# Mutational analysis of a helical minibinder against nucleoside-triphosphatase FE048_05535

The target is the nucleoside-triphosphatase FE048_05535, or possibly one domain of it.

Target sequence: MNIFITGSPGCGKSTLIKKLMERAEGRKIAGIITPEIRKTGKRWGFKIIDIVTGSEEILSSVEIKPPVVGRYGVNINGMERIIDLFLESAEDAEYIFIDEIGPMELHSSKFREVIARMLNSDKSVIATLHRSLVGRYESRGKIVYLTKENFDHVLEEVVESLKLG

Starting design, a 72-residue minibinder: NREEEEAGRRIWDKTSENLVLYIRKLIRLLRALAADPGSEKLRKAVEATTHIIRKMIKILERLAREARERRQ

Folding the sequences together gives this model.
Amino acid sequence: MNIFITGSPGCGKSTLIKKLMERAEGRKIAGIITPEIRKTGKRWGFKIIDIVTGSEEILSSVEIKPPVVGRYGVNINGMERIIDLFLESAEDAEYIFIDEIGPMELHSSKFREVIARMLNSDKSVIATLHRSLVGRYESRGKIVYLTKENFDHVLEEVVESLKLG
Amino acid sequence: NREEEEAGRRIWDKTSENLVLYIRKLIRLLRALAADPGSEKLRKAVEATTHIIRKMIKILERLAREARERRQ
């Protein structure tokens, strides 16, 4: 089963993914997260982290040239190293967590291929999805619109759908 | 090359750090399971934690092998 969580910036998508991973305790999981990096109070870029090893790379930053998504350039090589580590963990995982499927990540052909493989597998994929990509992925799984108001309902609905604890 | 060596070192260091954390978690889970041996929840948590530990060990073994091959 594939579930895509989308919504406005600040609605709690990353928090929801964290809570779902906590509810998956006792299950075989793998995943990728992409937290922002802030410098002097301003968003400077993003890193990409394999959740099993904790290994991280710069995904994007304002210092990488040329800019390809807004003012951010993308570190393709670093992203793909983390994707390779993720693939080693994902082989026999039951649940796959991805935060986020977004414009930066889709600059990698390896990322696009890996996501397609996971979505076509027997694994349960739970991904946050950038709003601009809903049309591309809506046929691949269930789209869930997250708001601050429905957060708790969405959390428990997803837990039940995935048969988590 | 220098970029590959640096990336390998970063991955090695982070994976080793995470492995230590998971080993500590496994010890806590085993102590809890000894106090409640019938708990299905704790048994599944031990199994999942052990599985993640094995994955990290395999990654470290691969990195060590690759480092030896680069020196040749």
């Amino acid at each position: 089963m594939n579930i895509f969580i989308t919504g406005s910036p600040g609605c709690g998508k990353s928090t929801l993914i964290k809570k779902l991973m906590e509810r998956a305790e006792g299950r075989k999981i793998a995943g990728i997260i992409t937290p922002e990096i802030r410098k002097t109070g301003k968003r400077w870029g993003f890193k990409i982290i394999d959740i099993v090893t904790g290994s991280e790379e710069i995904l994007s930053s304002v210092e990488i040239k040329p800019p390809v998504v807004g003012r951010y350039g993308v570190n393709i090589n670093g992203m793909e190293r983390i994707i390779d580590l993720f693939l080693e963990s994902a082989e026999d995982a039951e649940y796959i967590f991805i935060d986020e499927i977004g414009p930066m990540e889709l600059h990698s052909s390896k990322f696009r291929e890996v996501i397609a493989r996971m979505l076509n597998s027997d694994k349960s994929v739970i991904a946050t999805l950038h709003r601009s990509l809903v049309g591309r992925y809506e046929s691949r799984g269930k789209i869930v619109y997250l708001t601050k108001e429905n957060f708790d309902h969405v959390l428990e609905e997803v837990v039940e759908s995935l048969k988590l604890g | 090359n220098r970029e590959e060596e640096e990336a390998g070192r970063r991955i090695w260091d982070k994976t080793s750090e995470n492995l230590v954390l998971y080993i500590r978690k496994l010890i806590r889970l085993l102590r809890a399971l000894a106090a409640d041996p019938g708990s299905e929840k704790l048994r599944k948590a031990v199994e999942a934690t052990t599985h993640i530990i094995r994955k990290m060990i395999k990654i470290l073994e691969r990195l060590a092998r690759e480092a030896r091959e680069r020196r040749q």

The target site comprises a loop and strand from E25 to I29, another loop and strand from V52 to E57, and a helical face bearing R81, L85, E88, S89 and D92. Two binder helices lie across it. All structures and effects described here come from prediction, not measurement, and real binding may differ.

Each variant is compared with the baseline, the best design up to that point. Mutations are always in the binder.

## E3Q/M56F

E3Q/M56F is predicted to bind much more weakly than the starting design. In the baseline, binder E3 forms a salt bridge with target R81, and binder M56 rests against target V52 and T53. Losing the charge or introducing a rigid ring could each be responsible, but the variant cannot be placed reliably enough to tell.

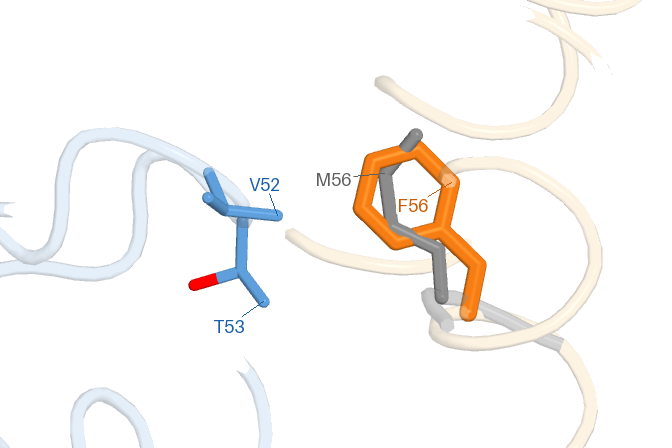
M56F beside target V52 and T53, with the old side chain gray, the new one orange and target residues blue, as in all close-ups. Dashes in these pictures mark polar contacts in a single prediction; the text counts only contacts that most of the models share.

## K44R/R62G

Predicted affinity is far lower for K44R/R62G. Binder position 44 only grazes target G26 with either side chain. Glycine at 62 gives up a salt bridge and packing with target E88, and may also loosen helix 2. New salt bridges from binder K58 to target E88 and binder K25 to target E25 do not make up the difference.

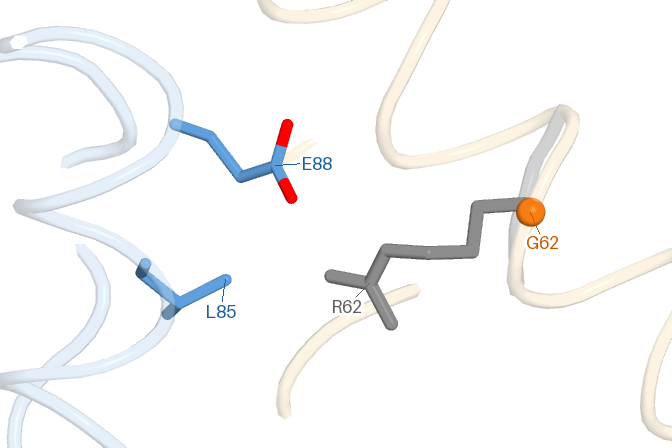
R62G with target L85 and E88.

## A48L/R62K

A48L/R62K ranks far lower. Leucine extends the contact at binder position 48 from target G26 to R27 and K28. Lysine at 62 keeps the salt bridge to target E88 but not the packing, and binder K55 loses touch with target S89. One possibility is that the larger residue at 48 props the helix away from the surface.

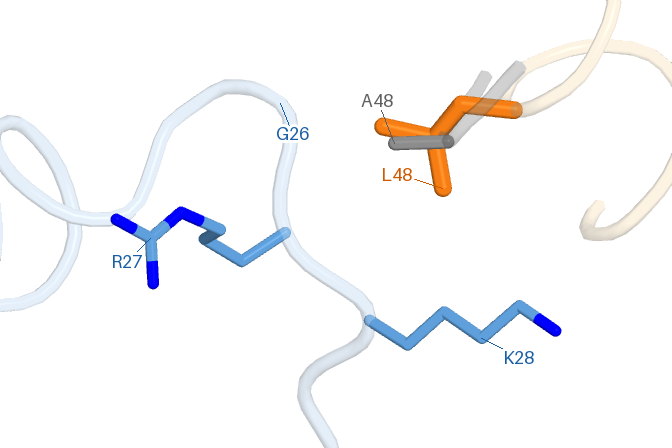
A48L against target G26, R27 and K28.

## A7M/R62Q

A7M/R62Q is predicted to destabilize the complex severely. Binder A7 lies against target R81, where methionine may not fit, and glutamine lacks the charge with which binder R62 pairs with target E88. With no trustworthy placement for the variant, both explanations remain tentative.

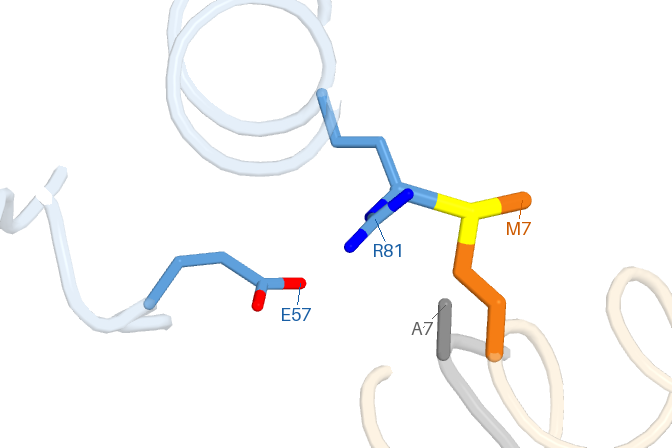
A7M near target E57 and R81.

## A45E/I52Y

A45E/I52Y is predicted to bind more tightly and becomes the baseline. Binder I52 only brushes target V52, whereas tyrosine lies against target I29 and V52 and hydrogen bonds to the backbone of R27 and I29. A ring tipped with a hydroxyl suits such a mix of nonpolar side chains and available backbone groups, so it is the likelier source of the gain. Binder E45 puts a negative charge near target E25, which alanine simply touched, although binder K25 now pairs with that target glutamate.

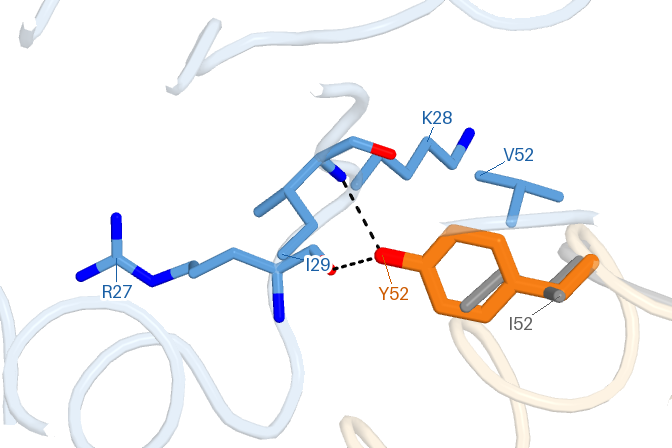
I52Y among target R27, K28, I29 and V52.

## A48N/K55Y

With A48N/K55Y, predicted affinity is much lower. Binder N48 still touches target G26 and adds a hydrogen bond to the R27 backbone. Tyrosine at binder position 55 stays against target E88 and S89 but forfeits lysine's salt bridge to D92 and hydrogen bond to the E88 backbone. This acidic patch probably favors a cation, though added bulk at 48 may also matter.

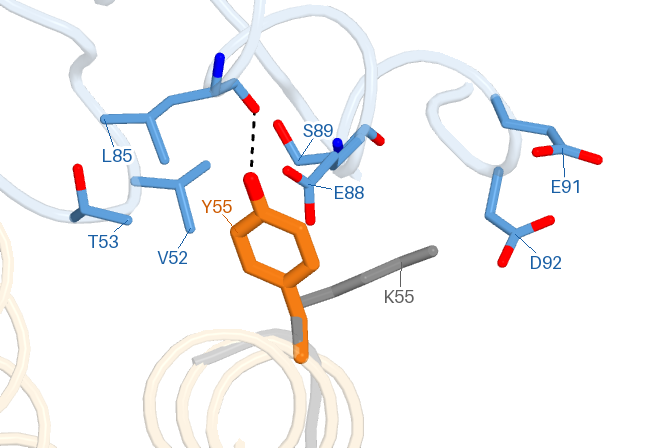
K55Y with target V52, T53, L85, E88, S89, E91 and D92.

## N18S/K25L

N18S/K25L ranks lower. Serine shifts the hydrogen bond of binder position 18 from the backbone of target V52 to that of T53, while leucine abandons the salt bridge to target E25. That loss may leave the repulsion between binder E45 and target E25 unbalanced, even though binder K55 gains target E91 as a partner.

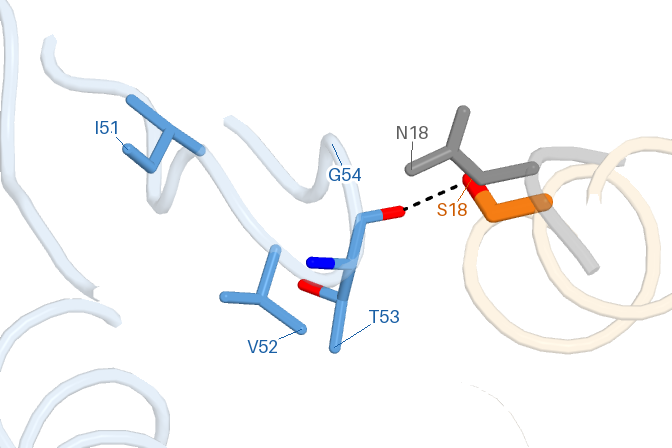
N18S beside target I51, V52, T53 and G54.

## K25A/Y52F

K25A/Y52F is predicted to bind more weakly. The salt bridge to target E25 again disappears. Binder F52 keeps the ring contacts with target I29 and V52 but, lacking a hydroxyl, makes neither backbone hydrogen bond. Either polar loss could account for the decline.

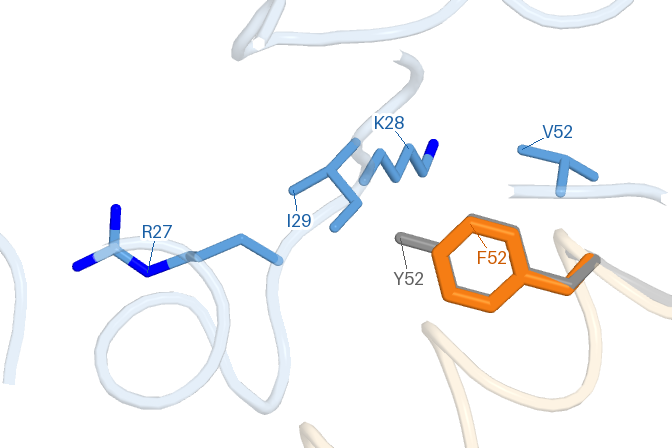
Y52F with target R27, K28, I29 and V52.

## N18M/H51W

N18M/H51W is predicted to stabilize the complex and is carried forward with A45E/I52Y. In the preceding baseline, binder H51 touches only target K28. Tryptophan spans target K28, I29, S89, D92 and A93 and hydrogen bonds to D92, while binder E47 gains a salt bridge to target K28.

The broad indole plausibly helps by joining the target's strand to its helix, although its effect cannot be separated from that of N18M. Binder M18 stays against target T53 but loses the hydrogen bond to V52. Binder M56 also lets go of target V52 and T53, and binder Y52 no longer rests against target I29, though its hydrogen bonds persist.

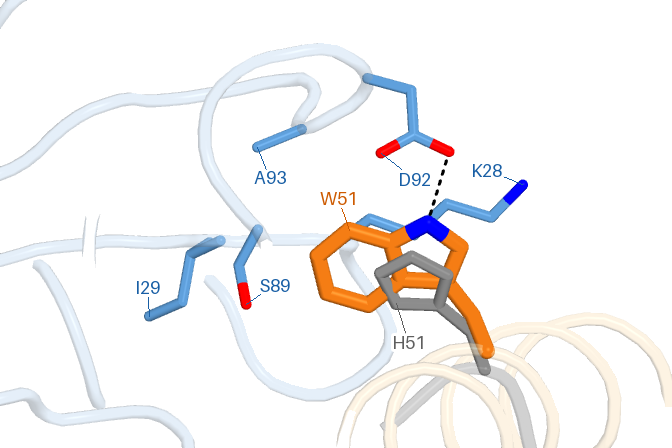
H51W among target K28, I29, S89, D92 and A93.

## I11V/I59Q

Predicted affinity is far lower with I11V/I59Q. Both binder isoleucines contact target L85. Valine retains that contact and adds target S55, while glutamine stays by L85 and hydrogen bonds to target E88 instead of lying against it. A smaller side chain and a polar one probably give the leucine poorer hydrophobic cover.

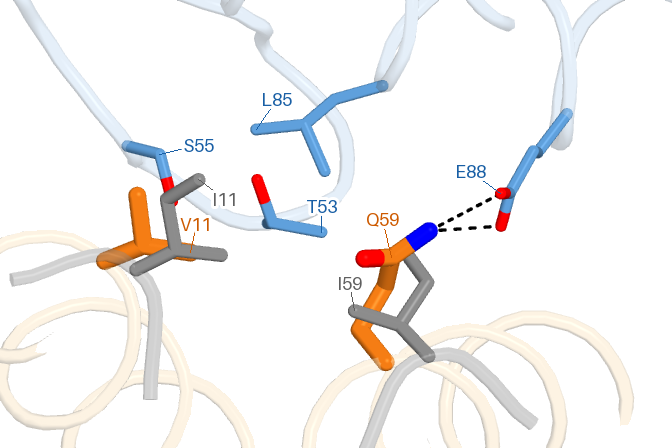
I59Q and I11V with target T53, S55, L85 and E88.

## A7K/I59E

A7K/I59E is predicted to bind much more weakly. Binder K7 pairs with target E57 but brings a positive charge near target R81, and the salt bridges of binder E3 and R10 to R81 and E57 vanish. Binder E59 touches target T53 and L85 and hydrogen bonds to S55. Placing a carboxylate against a leucine is likely to be costly despite that bond.

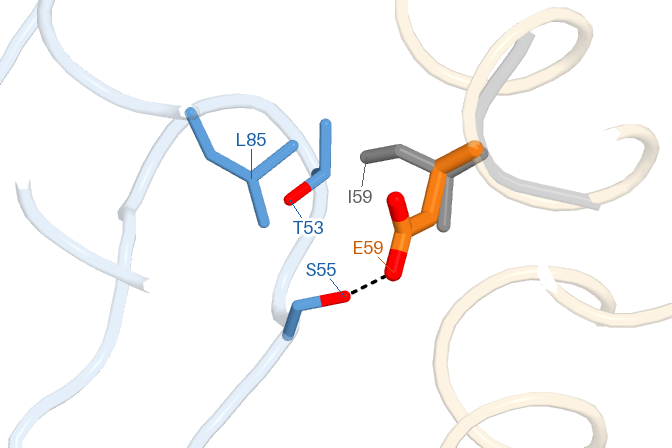
I59E with target T53, S55 and L85, with the old binder superposed on the new pose.

## R10A/R62F

R10A/R62F ranks below the baseline. Neither new side chain holds a lasting contact, so the salt bridges to target E57 and E88 are lost, as is that between binder K14 and target E56. Binder K58 takes over at target E88, and binder position 10 no longer repels target R81, but these changes appear insufficient.

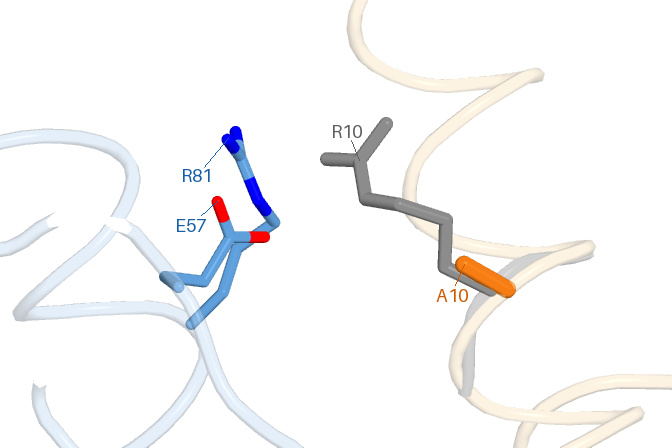
R10A near target E57 and R81.

## K14L/Y52H

For K14L/Y52H, predicted affinity is lower. Binder L14 covers target G54 and S55 as lysine does, but cannot pair with E56. Binder H52 touches target I29 and keeps the hydrogen bond to the R27 backbone, while losing the one to I29. Both positions thus give up a polar interaction that may matter.

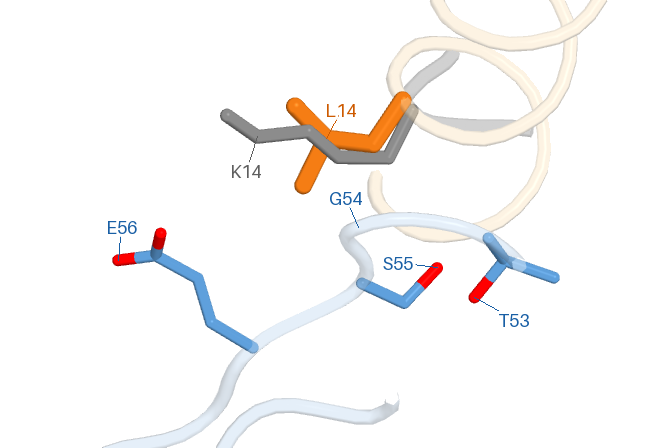
K14L along target T53, G54, S55 and E56.

## K44L/Y52W

K44L/Y52W is predicted to destabilize the complex. Binder position 44 remains marginal to target G26. Tryptophan at 52 contacts target I29, I51 and V52 and bonds to the I29 backbone, but not to that of R27. The larger ring seems a poor exchange for tyrosine's hydrogen-bond geometry.

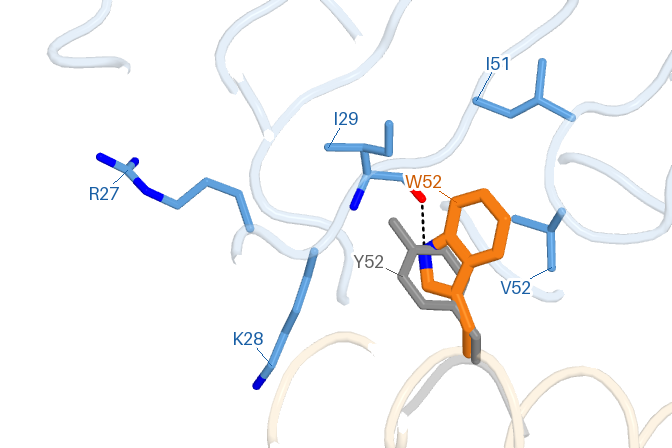
Y52W with target R27, K28, I29, I51 and V52.

## A7Y/I59A

A7Y/I59A ranks far lower. Binder Y7 lies against target E57 and R81, while binder E3 loses its salt bridge to R81. Alanine at 59 no longer reaches target L85 or E88 and only skims T53. Crowding at 7 and a gap at 59 are both plausible, and they cannot be disentangled because every replacement of A7 accompanies another mutation.

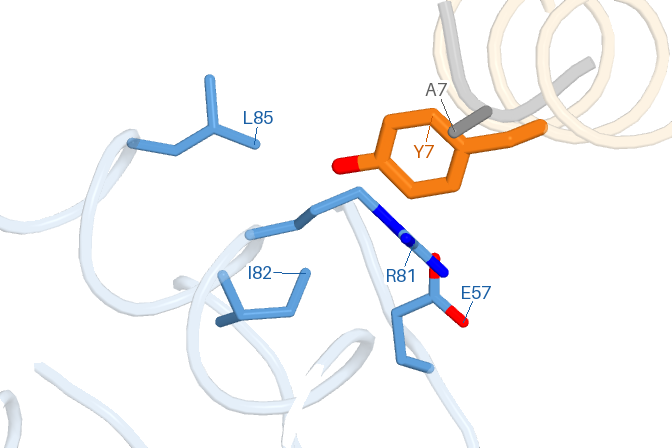
A7Y with target E57, R81, I82 and L85.

## K25H/W51Q

K25H/W51Q is predicted to bind far more weakly, and no reliable binding arrangement emerges. Mostly neutral histidine would be a poor partner for target E25, and glutamine could hardly cover the surface under binder W51. Other replacements of binder K25 accompany milder declines, which casts suspicion on the loss of tryptophan.

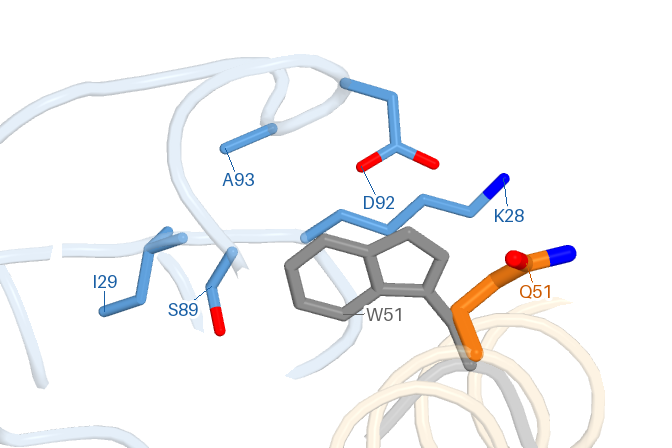
W51Q with target K28, I29, S89, D92 and A93, with the variant superposed on the earlier design's pose.

## I11L/Y52F

I11L/Y52F has lower predicted affinity. Leucine preserves the contact with target L85, and phenylalanine lies against target I29 and V52 without either backbone hydrogen bond. This decline, with binder K25 intact, strengthens the inference that the tyrosine hydroxyl matters, although the altered shape at 11 may contribute.

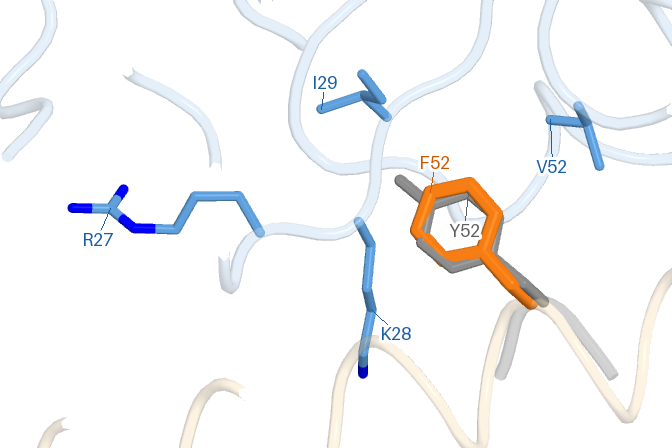
Y52F beside target R27, K28, I29 and V52.

## R9Q/K44R

R9Q/K44R leaves predicted affinity essentially unchanged, and the baseline stands. Binder position 9 stays clear of the target, and R44 approaches the similarly charged target R27 without evident cost. This tolerance suggests that R62G drives the decline of K44R/R62G, although the baselines differ.

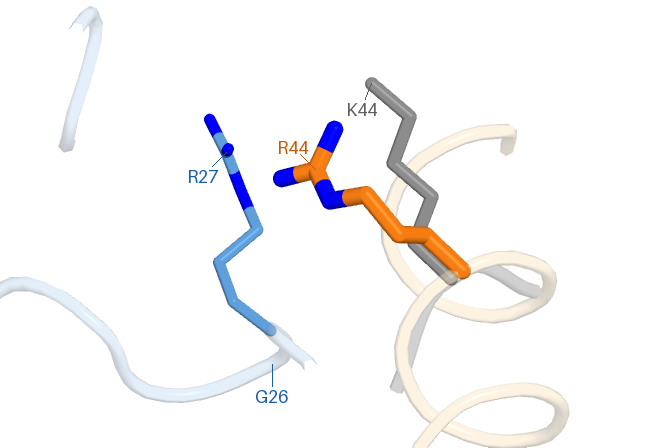
K44R near target G26 and R27.

## K44Y/Y52M

K44Y/Y52M ranks lower, and the binder adopts a different pose. Binder Y44 makes no persistent contact, while M52 meets target I49 and forms neither of tyrosine's backbone hydrogen bonds. Those bonds may therefore help fix the binder's position.

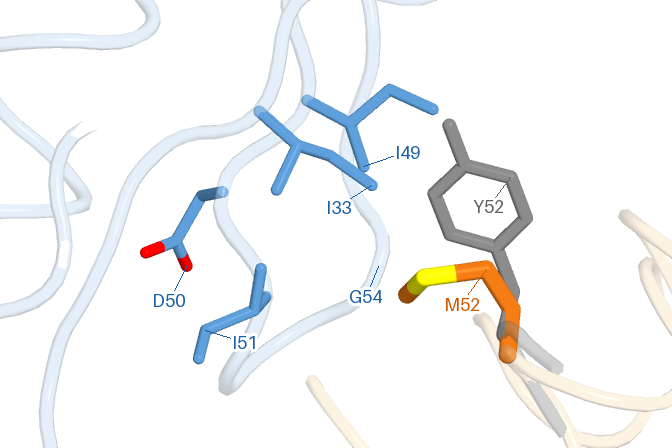
Y52M with target I33, I49, D50, I51 and G54, with the old binder superposed on the new pose.

## The final design and the preferences of the site

The best design combines A45E/I52Y with N18M/H51W. It is predicted to bind much more tightly than the starting design, and its interface is modelled with confidence.

Final sequence: NREEEEAGRRIWDKTSEMLVLYIRKLIRLLRALAADPGSEKLRKEVEATTWYIRKMIKILERLAREARERRQ

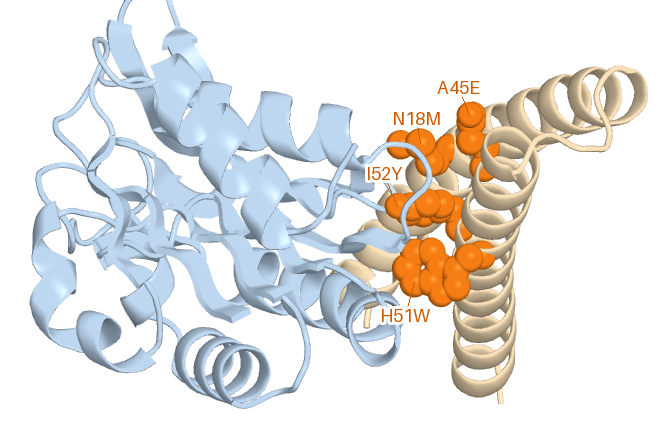
The final complex, with the target pale blue, the binder pale orange and side chains that differ from the start shown as orange spheres.

The predictions favor two neighboring aromatic residues on binder helix 2: tryptophan at 51, reaching from target K28 and I29 to S89, D92 and A93, and tyrosine at 52, bonding to the backbone of target R27 and I29. They also favor hydrophobic cover for target L85, supplied by isoleucines at binder positions 11 and 59.

Around these contacts, the preferred design matches the target's charges. Binder R10, K14, K25, K55 and R62 pair with target E57, E56, E25, D92 and E88, respectively, while binder E3 and E47 pair with target R81 and K28. Binder positions 9 and 44 appear more permissive.

Because the mutations come in pairs, these preferences remain inferences. The predictions argue against enlarging the binder's alanines at 7 and 48, placing a polar or small residue at 59, removing the salt bridges, or exchanging W51 or Y52 for side chains that reproduce only part of their packing and hydrogen bonding.